# Reading a minibinder interface on a probable chorismate pyruvate-lyase

The surface our binder covers runs from a strand with exposed backbone, through loops, onto helices bearing nonpolar side chains, with arginines along its borders. It belongs to a probable chorismate pyruvate-lyase from Rhodocyclales, and the binder is a helical protein of 68 residues.

Target sequence: MTLAHFPGRDPFRMAAWQAPRGMRGWLTDDSSLTARIRSRCGRFSLQLVRQGKGCVLPDELAALGVQRHGALWQREVLLVADGEPVVFARSLVAATTIPAAWHLLHGLGGRPLAAVLFDDPRVRRSALEAARLDARDFRWHRAVQALGQPALPALWARRSAFRRHGVPLLVTEIFLPAIRNLNP

Starting binder: MSVMEVLFKVYNVSPLFVEDFALFLSLWRKGEITAEEFIDIVRISPEEKPEYTEEEVEEMFRKALEKE

A model of the two together, with the target as the first chain:
Amino acid sequence: MTLAHFPGRDPFRMAAWQAPRGMRGWLTDDSSLTARIRSRCGRFSLQLVRQGKGCVLPDELAALGVQRHGALWQREVLLVADGEPVVFARSLVAATTIPAAWHLLHGLGGRPLAAVLFDDPRVRRSALEAARLDARDFRWHRAVQALGQPALPALWARRSAFRRHGVPLLVTEIFLPAIRNLNP
Amino acid sequence: MSVMEVLFKVYNVSPLFVEDFALFLSLWRKGEITAEEFIDIVRISPEEKPEYTEEEVEEMFRKALEKE
């Protein structure tokens, strides 16, 4: 049995050109994904799936640039275009509670993270990384559970770290099948 | 001792961690991850209770997985 992507390995090693042509724009555009989706649909909403202290993957710790930690604060959302979920997003901070560097997350509620990330000139972003995730990856399973569907195909995802006052926040965005209904 | 009994014996767990642990255990049972990968993931996550070293926790999980 070949394990292409499992929790002990970093699946974010794909180049965007390996994705279907219609996905490449979604994987590579480093502007606000929320703003981009909002401009391509008549109705945009965000659905909070869960947030709190939870499990972290070895490749997520590496992407955060930190040593071993316990459970980290995390947030999962669905970005919904015209009633259809198009992105499952998973955000982690390198702390068990929201640090002072990211204090704006305390009052975020159902508002998109993009408002905090793209309006602050002190926030720096790492290069986008791409992956193709399937049933061997925990994050794929989280997306399946959030959608409430029995199964999904392999899904393209992107990831980058944001830093504010040296404290990283890792954002992973998994593109769901309905994303193909929007122009990249 | 079962894998779930080890979990609650050695860790201070949160509700989200229990959900995630159950998913990882399911992946191991399906052959999607190895025992080493499972142990690595659970060791990264919640803090062990003070009476157990990292090495002791690892061995407890290995023994429980062998009995699954």

At the start, binder helix 2 lies against target Cys55, Phe138 and His141, while helix 3 meets target Pro58 and Leu61. Each round is compared with the working design, the best variant so far. Every structure, and every verdict on whether binding rises, falls or holds, is computed rather than measured.

## Round 1

Would you class p.Phe17Glu with p.Leu27Met as affinity-enhancing, affinity-reducing or neutral? Strongly enhancing, the prediction says, and this becomes the working design.

Binder Leu27 touches only target His141, whereas the longer, flexible methionine also reaches Asp137 and Phe138. Binder Glu17 keeps phenylalanine's contact with target Cys55 and adds Gly54 and Ala71. Broader coverage plausibly helps, although neither change can claim the gain alone.

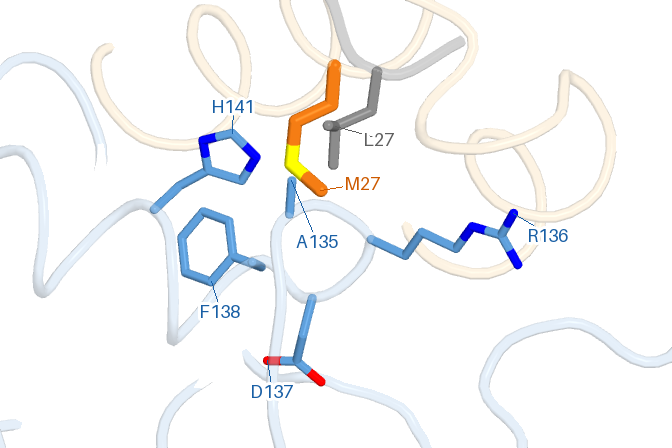
The p.Leu27Met change, old side chain gray and new orange, with target residues including Asp137, Phe138 and His141 in blue. In every panel, a dashed line is a polar contact in that particular model; only those that persist from model to model count as bonds in the text.

## Round 2

If p.Phe24Tyr, p.Glu32Leu, p.Asp40Gly and p.Ile44Gln were the only differences, would binding stay the same? No, it is predicted to fall sharply.

Binder Ile44 nestles against target Val56, Leu57, Pro58 and Leu61, while polar glutamine keeps only a backbone hydrogen bond to target Gly70. The tyrosine loses target Cys55 and Leu57, the leucine cannot hydrogen-bond to target His141, and glycine may loosen binder helix 3. Any of these could contribute.

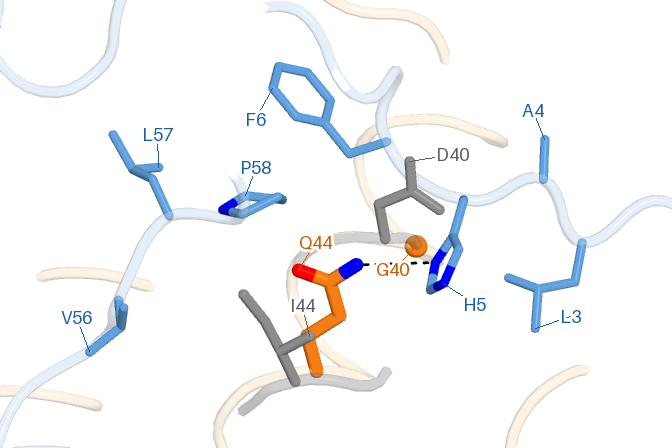
The p.Ile44Gln and p.Asp40Gly changes, with target Phe6, Val56, Leu57 and Pro58.

## Round 3

Is p.Ile44Asn alone likely to strengthen binding? No, it probably weakens it greatly, according to the model.

Asparagine touches target Leu61 and Arg68 but gives up Val56, Leu57, Pro58 and the bond to Gly70. We can infer that this greasy patch poorly repays an amide for leaving water.

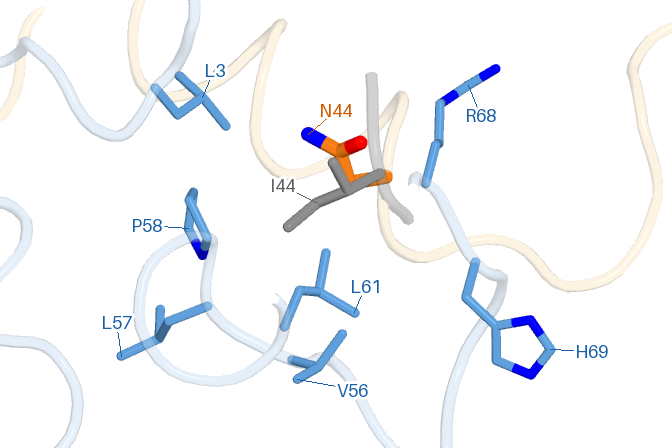
The p.Ile44Asn change, with target Val56, Leu57, Pro58, Leu61 and Arg68.

## Round 4

What is p.Pro46Asn likely to do to binding? Likely nothing: predicted binding is about level, and the working design stays.

In this binder loop, proline only grazes target Gly70 and Ala71, and asparagine only grazes Gly70. Nearby, binder Ser45 gains a hydrogen bond to target Val56 while binder Ile41 and Ile44 lose some packing, perhaps an even trade.

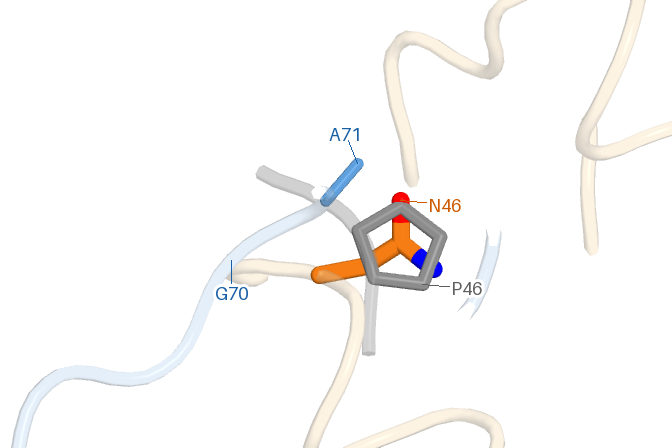
The p.Pro46Asn change, with target Gly70 and Ala71.

## Round 5

Do p.Leu16Ile, p.Glu17Pro, p.Phe24Leu and p.Glu32Leu together enhance affinity, reduce it or leave it alone? They reduce predicted affinity.

The binder shifts. Its residue 16 leaves the target strand from Arg50 to Lys53 for Cys55 and Ala71, and its Ser14 and Glu19 lose their polar links to that strand. Binder positions 24 and 32 also shed contacts. Proline, lacking a backbone amide hydrogen, might disturb helix 2, but its effect is not isolated.

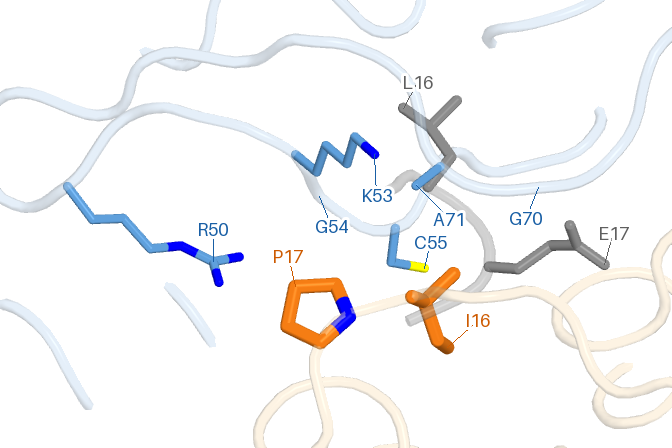
The p.Leu16Ile and p.Glu17Pro changes, old binder laid onto the new pose, with target Arg50, Lys53, Cys55 and Ala71.

## Round 6

With p.Glu17Gln, p.Phe21Val, p.Arg43Leu and p.Pro46Asn, would binding remain the same? No, it is expected to increase, and all four enter the working design.

Glutamine keeps glutamate's contacts, valine eases away from target Cys55, and asparagine stays peripheral. Leucine preserves the backbone hydrogen bond to target Arg68 while removing a possibly repulsive positive charge. The visible gain is at unchanged binder Ser45, which now touches target Cys55 and bonds to the backbone of Val56 and Ala71, so the benefit may be indirect.

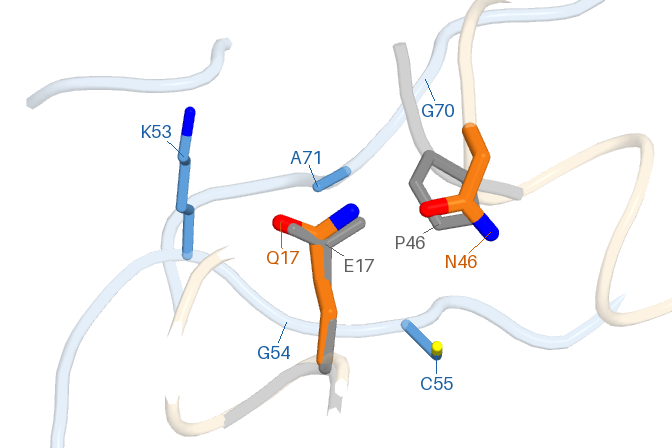
The p.Glu17Gln and p.Pro46Asn changes, with target Gly54, Cys55, Gly70 and Ala71.

## Round 7

Are p.Glu36Leu and p.Leu43Ser likely to strengthen binding? No, the prediction is much weaker binding.

Binder Glu36 rests against target His5, whereas its replacement merely brushes target Phe6. Serine retains the backbone bond to target Arg68. Such modest differences in contact do not explain so large a drop.

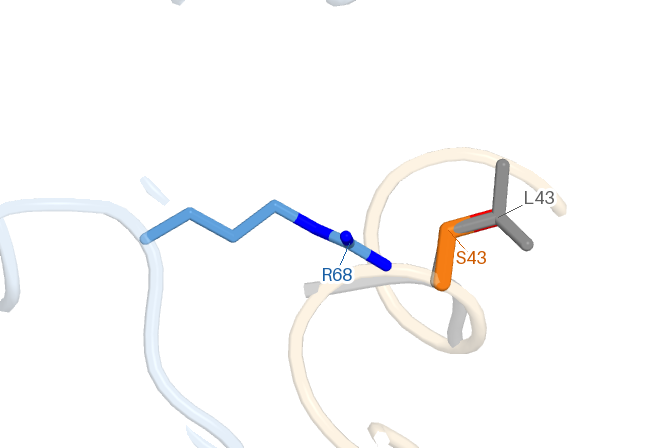
The p.Leu43Ser change, with target Arg68.

## Round 8

What should we expect from p.Leu16Glu, p.Ile41Leu, p.Leu43Arg and p.Asn46His? Little difference in computed binding, so none is kept.

Glutamate holds target Arg50 and Gly52 but releases Gln51 and Lys53, and binder residue 43 loses its bond to target Arg68. In return, binder Leu41 settles onto target Pro58, and binder Glu19 pairs with target Arg142. The histidine stays at the fringe. Gains and losses may cancel.

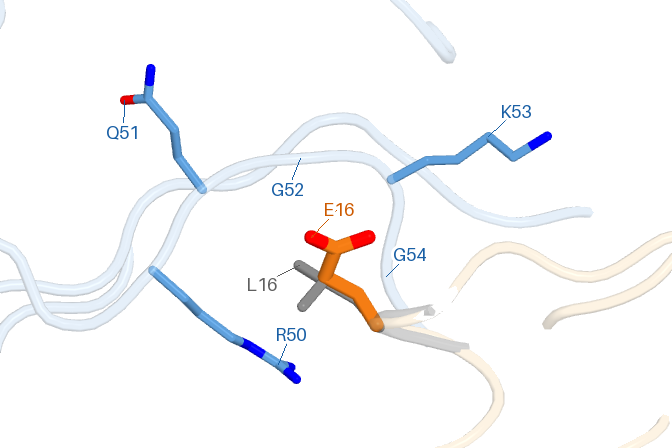
The p.Leu16Glu change, with target Arg50 through Gly54.

## Round 9

Where does p.Phe24Tyr with p.Ile41His belong: enhancing, reducing or neutral? Neutral by prediction, and the working design stands.

Tyrosine keeps the ring's contacts with target Cys55, Leu57 and Phe138 and adds a hydrogen bond to the Val56 backbone. Histidine leans on target Leu57 and Pro58, which isoleucine only skims. The cost of stripping water from polar groups may offset these additions.

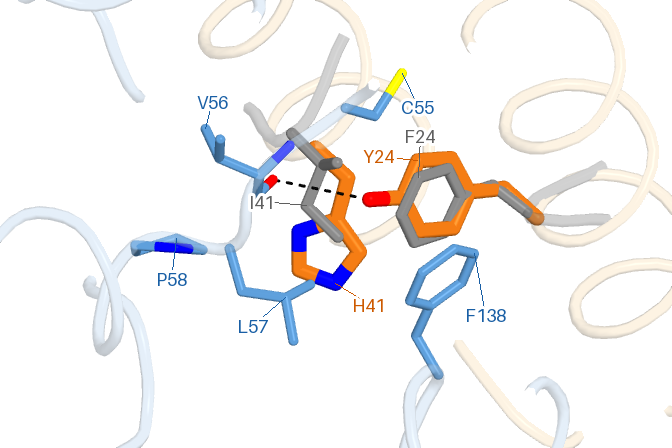
The p.Phe24Tyr and p.Ile41His changes, with target Cys55 through Pro58 and Phe138.

## Round 10

If p.Ile44Met were the only difference, would binding hold steady? Yes, modelled binding stays about the same, and isoleucine remains.

Methionine still covers target Pro58 and Leu61, exchanging Leu3 and Val56 for Phe6. Set beside asparagine, it suggests that nonpolar character matters more here than exact shape.

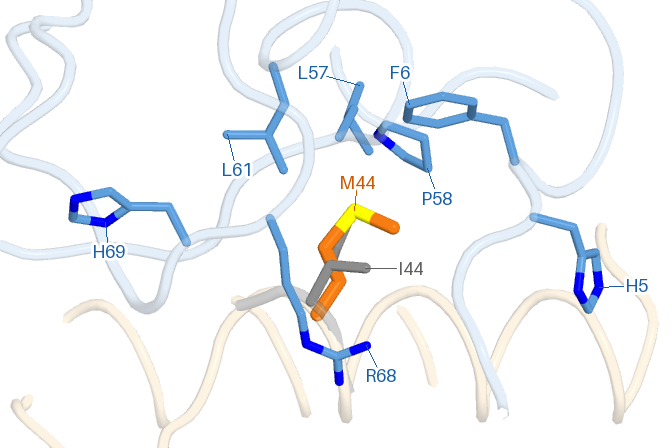
The p.Ile44Met change, with target Phe6, Pro58 and Leu61.

## Round 11

Is p.Phe24Leu on its own likely to tighten binding? Yes, predicted binding improves, and leucine joins the working design.

Phenylalanine touches target Cys55, Leu57 and Phe138, while leucine keeps only Phe138, so the contacts do not account for the gain. Perhaps a smaller side chain sits more comfortably. Notice that this change also appears in the unfavorable set of round 5: a group's result does not judge each member.

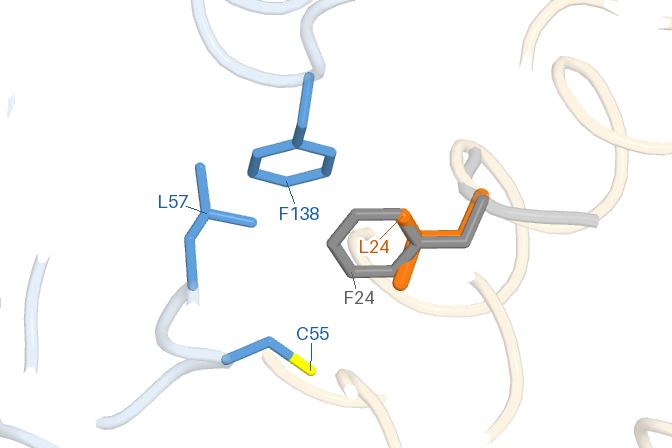
The p.Phe24Leu change, with target Cys55, Leu57 and Phe138.

## Round 12

What are p.Ile44Lys and p.Ser45Ala likely to do? Likely diminish binding, and by a large predicted margin.

Lysine reaches target Pro58 and Leu61 but loses Val56, Leu57 and the Gly70 bond, and it brings a charge to a nonpolar patch. Alanine, with no hydroxyl, still touches target Cys55, but the hydrogen bonds to Val56 and Ala71 disappear. Either change could be costly.

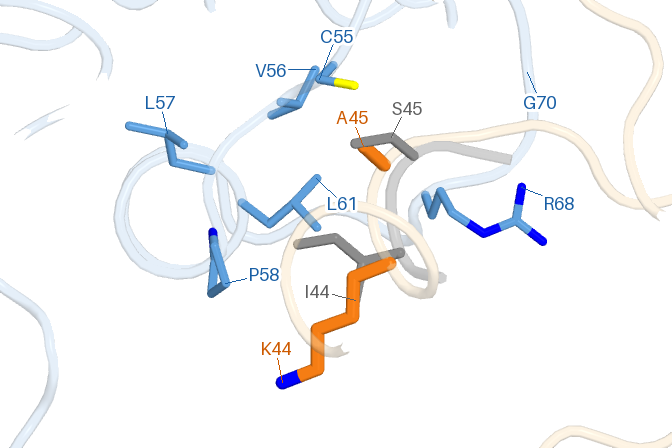
The p.Ile44Lys and p.Ser45Ala changes, with target Cys55, Val56, Pro58 and Leu61.

## Round 13

How would you classify p.Ser14Gly, p.Asp40Phe, p.Ile44Gln and p.Glu48Ile together? Strongly affinity-reducing, as computed.

Glycine forfeits the hydrogen bond to the target Lys53 backbone, and binder residue 48 its salt bridge with target Arg68. Glutamine again abandons the nonpolar patch. Phenylalanine finds new contacts on target Leu3, Phe6 and Pro58, apparently too little to compensate.

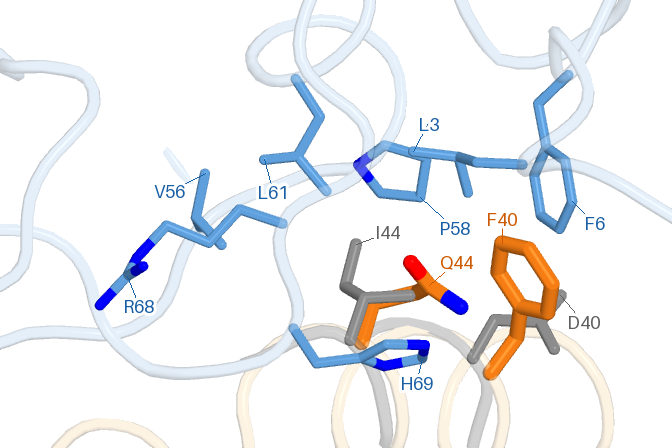
The p.Ile44Gln and p.Asp40Phe changes, with target Leu3, Phe6, Pro58 and Leu61.

## Round 14

Would binding remain the same with only p.Ile44Val? Yes, it is predicted to stay about level, so isoleucine is retained.

Valine, a carbon shorter, keeps target Pro58 and Leu61 while losing Val56, Leu57 and the Gly70 bond. Lysine keeps those same contacts, which hints that chemistry matters more than the list of neighbors, although lysine is never tested alone.

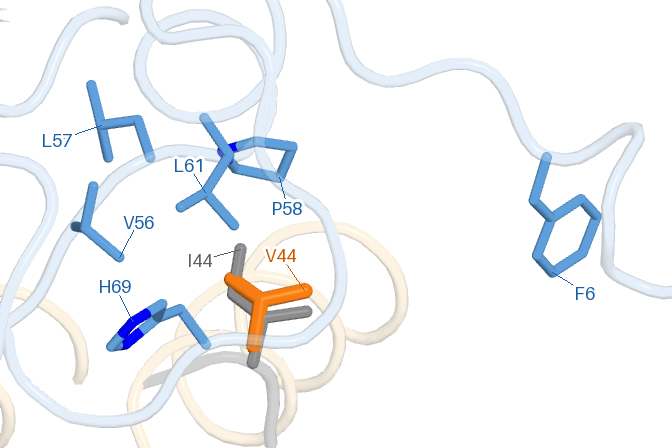
The p.Ile44Val change, with target Val56, Leu57, Pro58 and Leu61.

## Round 15

Are p.Glu32Leu and p.Leu43Met likely to strengthen binding? No, they are predicted to be neutral, and neither is carried forward.

Binder Leu32 stays on target Ala135 and trades the His141 hydrogen bond for contact with Arg136. With methionine, the binder backbone bonds to target Arg68, previously only grazed. The bond to target His141 seems dispensable in this setting.

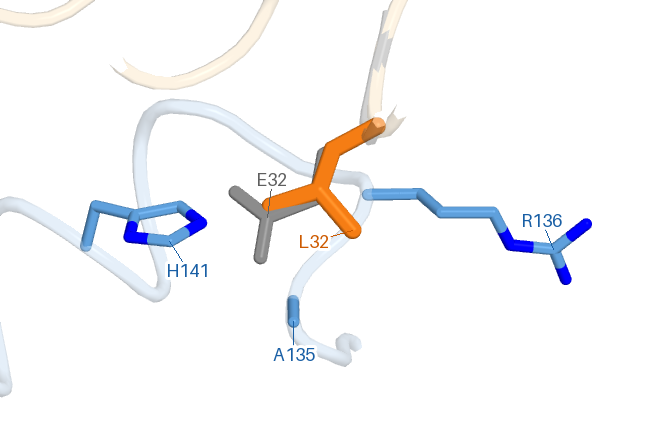
The p.Glu32Leu change, with target Ala135, Arg136 and His141.

## What does this target want from a binder?

The best design overall comes from round 11 and is predicted to bind far better than the start. It carries p.Phe17Gln, p.Phe21Val, p.Phe24Leu, p.Leu27Met, p.Arg43Leu and p.Pro46Asn.

Final binder: MSVMEVLFKVYNVSPLQVEDVALLLSMWRKGEITAEEFIDIVLISNEEKPEYTEEEVEEMFRKALEKE

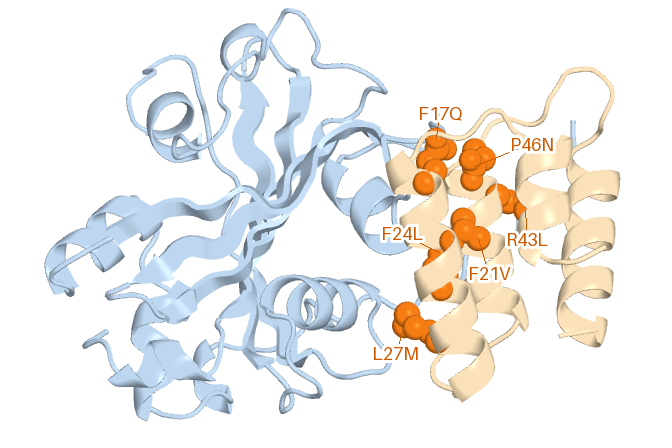
The final complex, target pale blue and binder pale orange, with side chains that differ from the start as orange spheres.

Most clearly, the predictions favor a nonpolar side chain at binder position 44, against target Pro58 and Leu61, where isoleucine, methionine and valine all serve. They also prefer leucine to phenylalanine at binder position 24, beside target Phe138.

Grouped changes lend less direct support to binder Met27 across target Phe138 and His141, a glutamine or glutamate at binder position 17, and binder Ser45 bonding to the target backbone. The favored design also keeps binder Leu16 along the target strand, binder Ser14 bonded to that strand, and acidic side chains at binder positions 19 and 20 for target Arg50 and at 48 and 54 for target Arg68.

The predictions argue against polar or charged residues at binder position 44. They also suggest caution with proline at 17, glycine at 40, and leucine at 36 paired with serine at 43, each seen only in an unfavorable combination.